Editing a minibinder against anaerobic ribonucleoside-triphosphate reductase-activating protein

The target is anaerobic ribonucleoside-triphosphate reductase-activating protein from the Terrabacteria group.

Target sequence: MTLLNLAELCPSSRSLGPGNRFILWVQGCCFNCPGCISPDWIPQKQGTLIEANHLAEIILSRPNLDGVTVSGGEPMLQAIALSELFSLLRQQRDLSIISYSGFTLAQLREKNNPHINKVLNYLDVLIDGLYIDSLNDNRGWRGSSNQTIHFLSDRHRSQADQFEQRQREVEIHLRSQTALMVGVPPTRVKQDFEKL

Starting binder sequence: MRRYKFNIPVSDEEFEEIFEELEEEAEGAEAREFLEILRETFEELGAETGDYAEFLRVARSLIEAMRDGEVEPRVIPEDEED

The two are predicted to dock like this:
């Protein structure tokens, strides 16, 4: 089974896509964008290595799950593991699958990579393009307005206004020694967080 | 999305001072409710109120952003993932 290099997960969130979603953030990114939303997960280092089938079992064990959202560093750098994961999930449940990517859809198709093509075939939505801090309009599930929402299946097509315009929400998941912020925070909040 | 780790316990007095400042800056019922839930959640975690003064600076920014209509923050109690 293929290993996914995982930076973080959140088993239940409503801040990164419609419904109740399992959020995965992969570790490692080939983009060094100033003002990145997830700067801690840019380094190409070992996070938590998990087998795709084990991660699928964890995800499938969650009750009342509507879908999965993948972000983090750059998900398409791990297309082999992700395509295997999505295949395993779709064999068992008709989960919504959404991914972010710094590569545009055109760039991804131009690569002619069979594993990336399999990932794209599983996605219901791709939100592509580099995050640009000055273009964060605090709306929807795009990080910044230059990014494009691609409805790759019909599952979420009727929700286009939500993806672009909904009131931005963030979740603060509190534990005794840590806090995890899930969502796309406003620029001022992100900047203050980066000063820590 | 970002993980912050609390570093060093802060005294009960420092905890109260930080929340008093935040409550003075909060405008409207929604911001006050957010702070109330945040305070209660930290208190329920067993009161290792660590050095989170820098995280509470972020909480101040969230209150300001909420007032300006830029975001609706929510506090999620400990999620039992095990």
């Amino acid at each position: 089974m293929t290993l996914l290099n995982l930076a973080e997960l959140c088993p239940s969130s409503r801040s990164l896509g419609p419904g109740n979603r399992f959020i995965l953030w992969v570790q490692g990114c080939c983009f060094n964008c100033p003002g990145c939303i997830s700067p801690d997960w840019i380094p190409q280092k070992q996070g938590t290595l998990i087998e795709a089938n084990h991660l699928a079992e964890i995800i499938l064990s969650r009750p009342n799950l509507d879908g999965v959202t993948v972000s983090g560093g750059e998900p398409m750098l791990q297309a082999i593991a992700l395509s295997e994961l999505f295949s395993l999930l779709r064999q068992q449940r008709d989960l919504s699958i959404i991914s972010y990517s710094g590569f545009t859809l055109a760039q991804l198709r131009e690569k002619n990579n069979p594993h990336i093509n399999k990932v794209l075939n599983y996605l219901d939505v791709l939100i592509d393009g580099l995050y640009i801090d000055s273009l964060n309009d605090n709306r929807g599930w795009r990080g910044s307005s230059n990014q494009t929402i691609h409805f790759l299946s019909d599952r979420h097509r009727s929700q286009a206004d939500q993806f672009e315009q909904r009131q931005r929400e963030v979740e603060i998941h509190l534990r005794s020694q840590t806090a995890l912020m899930v969502g796309v925070p406003p620029t001022r909040v992100k900047q203050d967080f980066e000063k820590l | 999305m970002r993980r912050y780790k609390f570093n060093i316990p802060v005294s009960d007095e420092e905890f109260e001072e930080i929340f008093e400042e935040l409550e003075e800056e909060a405008e409207g019922a929604e911001a006050r409710e957010f702070l109330e839930i945040l305070r209660e959640t930290f208190e329920e975690l067993g009161a290792e109120t660590g050095d989170y003064a820098e995280f509470l600076r972020v909480a101040r920014s969230l209150i300001e952003a909420m007032r300006d209509g830029e975001v609706e923050p929510r506090v999620i109690p400990e999620d039992e993932e095990d």

All structures and binding effects described here come from computation rather than experiment.

1. What happens when the binder's Val71, in a loop, goes to Ile and Ile76, in its second strand, to Thr? The design is predicted to bind far worse. Originally, Val71 rests against target Arg168, Glu169, Val170 and Pro186, while Ile76 meets target Glu171 and His173 and pairs backbones with Ile172 and Leu174. The edited binder cannot be placed reliably, so the cause is unclear. The starting binder remains the current lead.

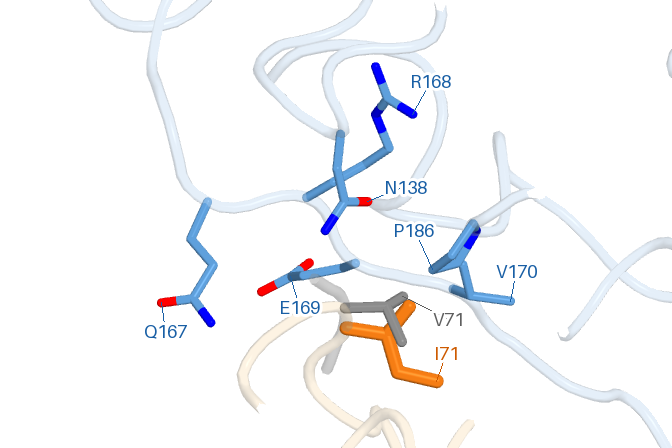
Val71 to Ile near target Val170 and Pro186, with the old side chain gray, the new one orange and target residues blue. Throughout, dashed lines are the polar contacts of just the one model drawn; only those that persist from model to model count as bonds in the text.

2. How does the binder respond to Arg74 to Tyr in the second strand and Glu80 to Pro in the tail? The pair is predicted to be neutral and is not kept. Tyr74 trades a salt bridge with target Glu169 for packing and retains the backbone hydrogen bonds to target Val170 and Ile172, suggesting that the bridge is dispensable. Position 80 has no lasting contact either way.

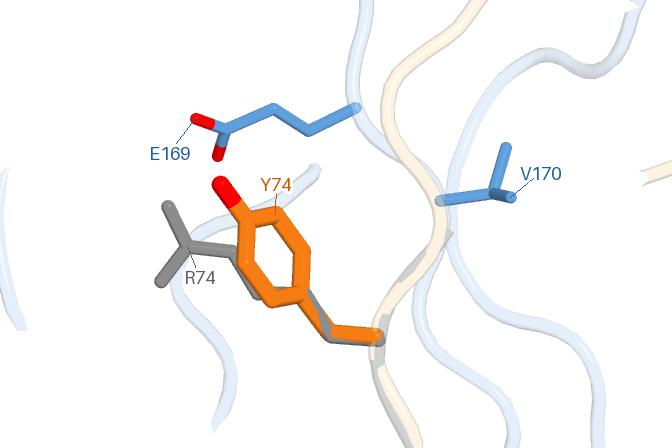
Arg74 to Tyr beside target Glu169 and Val170.

3. What follows from Leu38 to His in the second helix and Glu70 to Pro in a loop? The predicted effect is strongly negative, and both are dropped. Leu38 only grazes target Leu174, whereas Glu70 lies against target Asn138 and Pro186 and forms a salt bridge with Arg188. Proline cannot supply that charge, and histidine may disturb the binder's core, but there is no dependable model to check either idea.

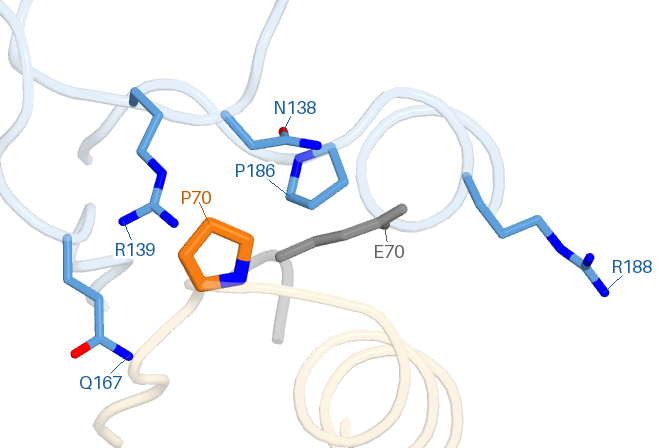
Glu70 to Pro with target Asn138, Pro186 and Arg188.

4. Do two loop edits, Glu48 to Met and Gly69 to Tyr, help or hurt? This design is a poorer predicted binder and is set aside. Glu48 has no stable target partner, but the Gly69 backbone hydrogen-bonds to target Arg139 and Gln167. That loop may need glycine's flexibility, although the new binding arrangement is too uncertain to tell.

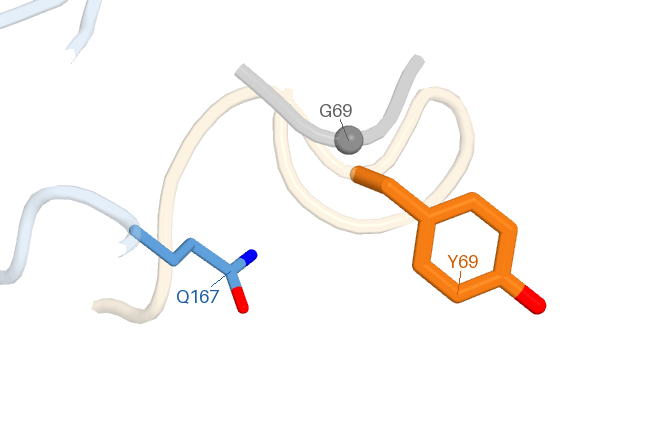
Gly69 to Tyr next to target Gln167.

5. What does Lys5 to Arg, in the first strand, do alone? It is predicted to be beneficial, and this design becomes the current lead. Lys5 packs against target Thr178, while Arg5 just brushes Thr178 and neighboring Gln177. Elsewhere, binder Arg2 gains a hydrogen bond to the backbone of target Glu194, and binder Glu78 loses one to target Leu174. These shifts do not clearly explain the gain.

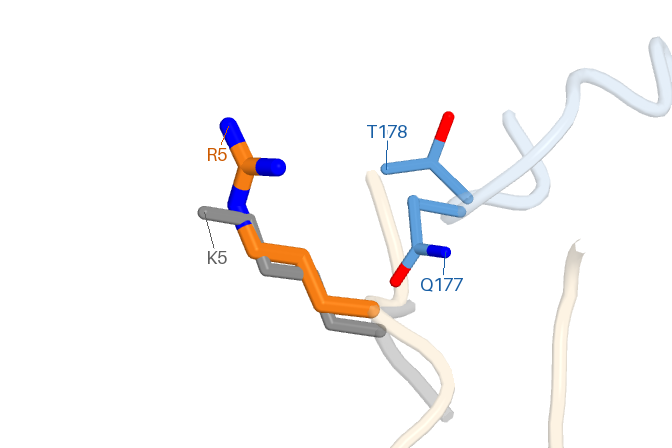
Lys5 to Arg beside target Gln177 and Thr178.

6. How do Glu72 to Thr in the second strand and Glu78 to Pro in the tail fare? The design is predicted to bind better, and both edits carry forward. Thr72 keeps the backbone bonds to target Arg168 and Val170 while removing a negative charge near target Glu169, plausibly easing repulsion. Pro78 sits more fully against target Arg175 than glutamate does, and binder Tyr52 gains a hydrogen bond to the backbone of target Ser176. Either edit could be responsible.

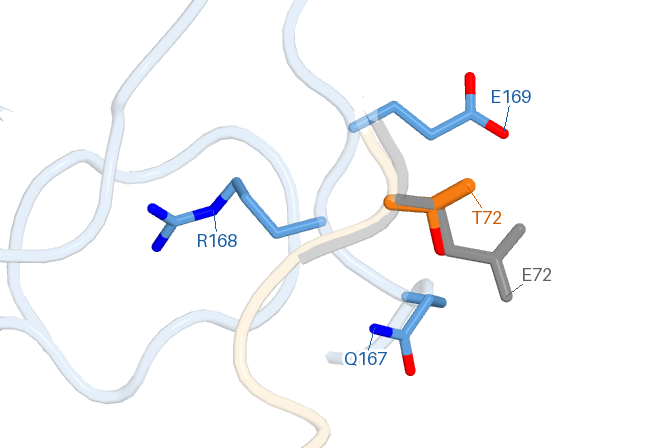
Glu72 to Thr with target Gln167, Arg168 and Glu169.

7. What about Met1 to Arg in the first strand with Leu45 to Phe in the second helix? The predicted effect is negative, so the current lead stands. Arg1 gives up methionine's packing against target Met181 and Val182, though it reaches target Trp25 and hydrogen-bonds to Ser71 and the Met181 backbone. Phe45 loses leucine's contact with target Arg175, and binder Arg2, Arg3 and Tyr52 lose hydrogen bonds. The losses appear to outweigh the gains.

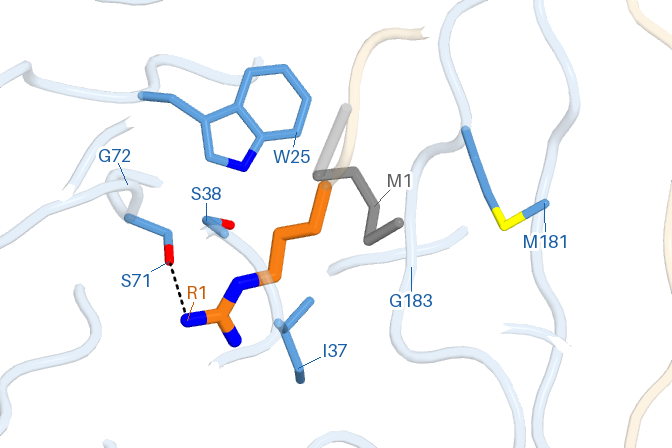
Met1 to Arg among target Trp25, Ile37, Ser71 and Met181.

8. What comes of Phe42 to Ile in the second helix and Leu62 to Phe in the third? The result is a better predicted binder and takes over as the current lead. Phe62 keeps leucine's contacts with target Ile172 and Val189 and adds Val170, while position 42 loses touch with target Leu174. The larger ring may fill this hydrophobic patch more completely, but the edits are not tested separately, and contacts also shift at binder Met1 and Arg2.

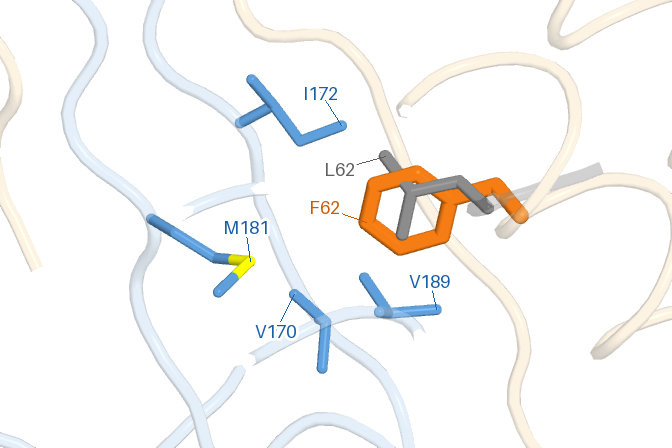
Leu62 to Phe with target Val170, Ile172, Met181 and Val189.

9. What is the effect of Arg3 to Gln in the first strand with Leu45 to His? The pair is predicted to be highly deleterious and is discarded. Position 3 exchanges faint contacts with target Thr178 and Ala179 for faint ones with target Glu8 and Leu180. His45 loses leucine's packing against target Leu174 and Arg175, which may be the greater cost.

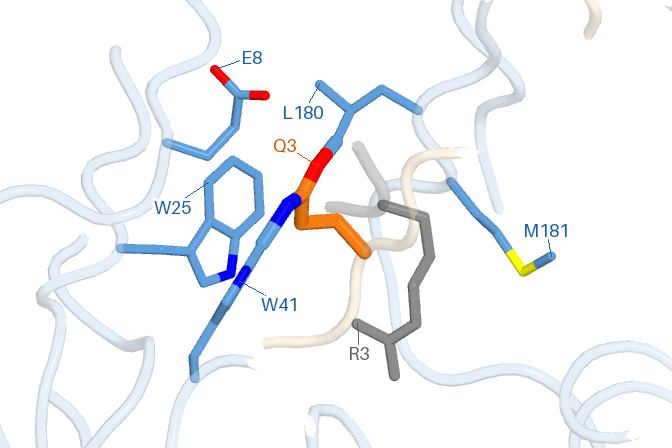
Arg3 to Gln near target Glu8 and Leu180, with the old binder laid onto the new pose.

10. How do Glu54 to Val and Phe62 to Glu, both in the third helix, change things? The design is predicted to bind much worse, and neither edit stays. Val54 makes fuller contact with target Leu196, but Glu62 loses target Val170 and Ile172, retaining only Val189. Placing a charge in this nonpolar patch is a likely penalty.

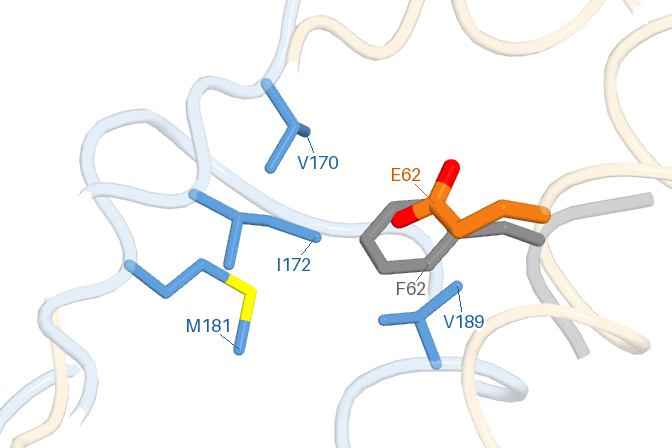
Phe62 to Glu with target Val170, Ile172 and Val189.

11. What if Phe34 goes to His in the second helix and Glu64 to Arg in the third? This is a far poorer predicted binder, leaving the current lead in place. Beforehand, Phe34 contacts target Ile172 and Glu64 forms a salt bridge with target Arg188. No trustworthy complex emerges afterward, so weaker hydrophobic packing and repulsion between arginines remain only possible explanations.

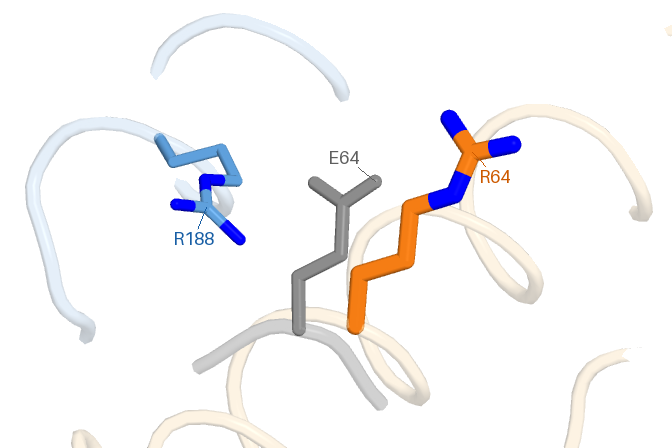
Glu64 to Arg beside target Arg188.

12. How does the single loop edit Val71 to His turn out? Its predicted effect is negative, and valine stays. His71 keeps valine's contacts with target Val170 and Pro186, adds target Asn138, Arg168 and Pro185, and hydrogen-bonds to the Val184 backbone. However, binder Gly69 loses its bond to target Gln167, and binder Met1 leaves target Lys190. The site may prefer a small side chain, which would also fit the earlier design containing Ile71.

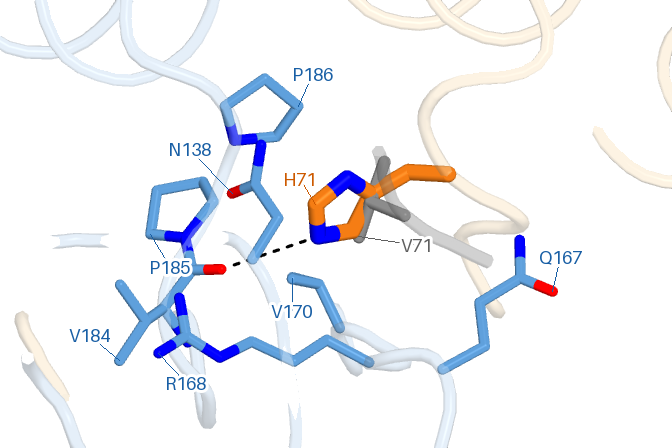
Val71 to His among target Asn138, Val170, Val184 and Pro186.

13. What results from Val58 to Phe in the third helix and Pro77 to Asp in the tail? Together they are predicted to be strongly deleterious and are not retained. Val58 nestles against target Phe193 and Leu196, while Pro77 skims target Leu174 and Arg175. A ring at position 58 might crowd the interface, but the edited binder's placement is too doubtful to confirm this.

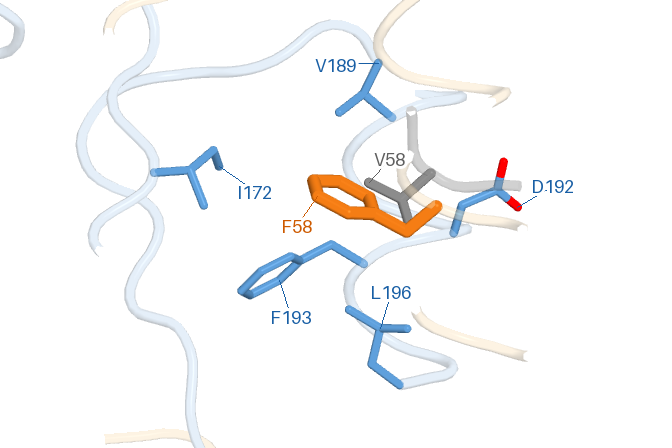
Val58 to Phe near target Phe193 and Leu196.

14. Do Asn7 to Lys in a loop and Arg57 to Glu in the third helix help or hurt? The predicted effect is positive, and both join the current lead. Position 7 makes no persistent target contact before or after, and Glu57 touches target Asp192 more lightly than arginine does. The contacts do not account for this result.

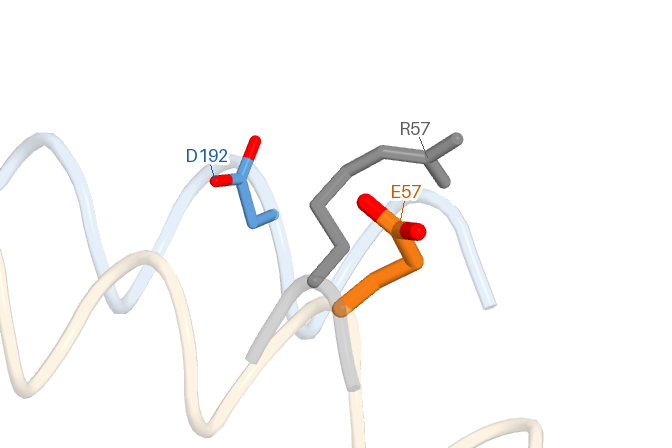
Arg57 to Glu beside target Asp192.

15. What happens with Arg3 to Tyr in the first strand and Phe55 to Tyr in the third helix? The design is predicted to bind worse and is passed over. In the current lead, Arg3 forms a salt bridge with target Glu8, hydrogen-bonds to target Thr178 and contacts Leu180, whereas Tyr3 merely rests against Thr178. Tyr55 retains contact with target Ile172 and Ala179 but brings a hydroxyl into nonpolar surroundings. Either change could be costly.

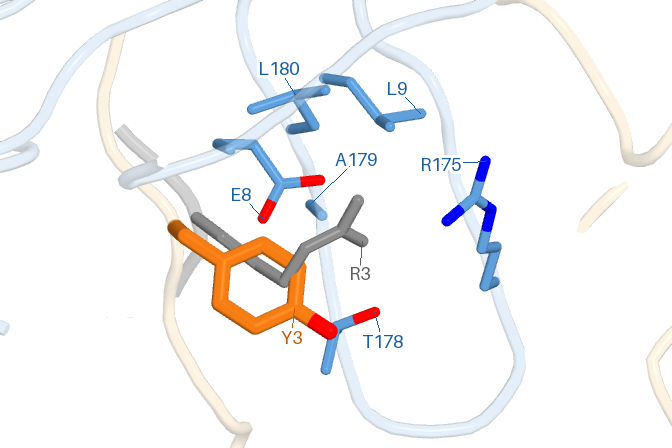
Arg3 to Tyr with target Glu8, Thr178 and Leu180.

16. How does Leu45 to Glu fare alongside Glu64 to Arg? This pair of helix edits gives a much poorer predicted binder and is rejected. Glu45 abandons target Leu174 and Arg175 for a glancing contact with target Ser176. Position 64 packs against target Arg188 before and after, but now carries a like charge. Lost packing and repulsion may both contribute.

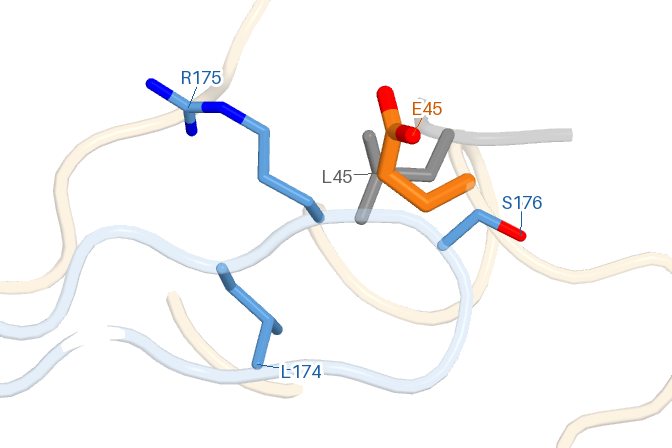
Leu45 to Glu near target Leu174, Arg175 and Ser176.

The best design overall is design 14, which has a confidently modelled interface and is predicted to bind far better than the start. It carries Lys5 to Arg, Asn7 to Lys, Phe42 to Ile, Arg57 to Glu, Leu62 to Phe, Glu72 to Thr and Glu78 to Pro.

Final binder sequence: MRRYRFKIPVSDEEFEEIFEELEEEAEGAEAREFLEILRETIEELGAETGDYAEFLEVARSFIEAMRDGEVTPRVIPPDEED

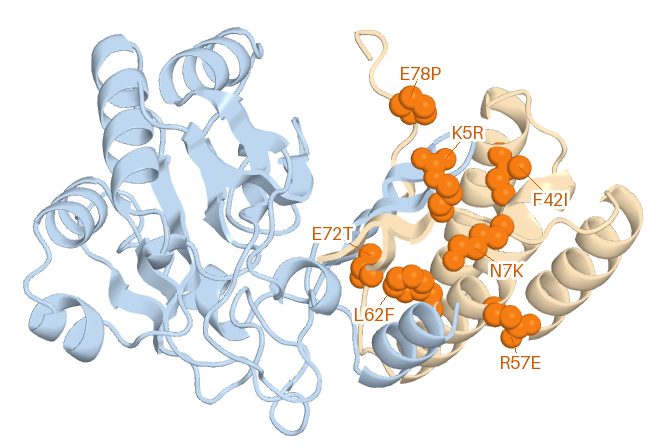
The whole final complex, with the target pale blue, the binder pale orange and side chains that differ from the start as orange spheres.

The predictions favor a binder that pairs both strands with the target backbone, the first along target Ala179 and Met181 and the second from target Arg168 to Leu174. Hydrophobic side chains carry much of the remaining interface: binder Phe34, Phe55 and Phe62 gather around target Ile172, and binder Leu45 covers target Leu174 and Arg175. Compact residues appear to suit binder positions 58, 69 and 71. Among polar residues, the favored designs have Arg3 near target Glu8, uncharged Thr72 near target Glu169, and acidic side chains at 64, 68 and 70 around target Arg188.

Although most of the evidence comes from paired edits, the predictions argue against a charge at binder position 62, arginine at 64, aromatic or acidic replacements for Leu45, and extra bulk at 58, 69 or 71, even where it adds contacts.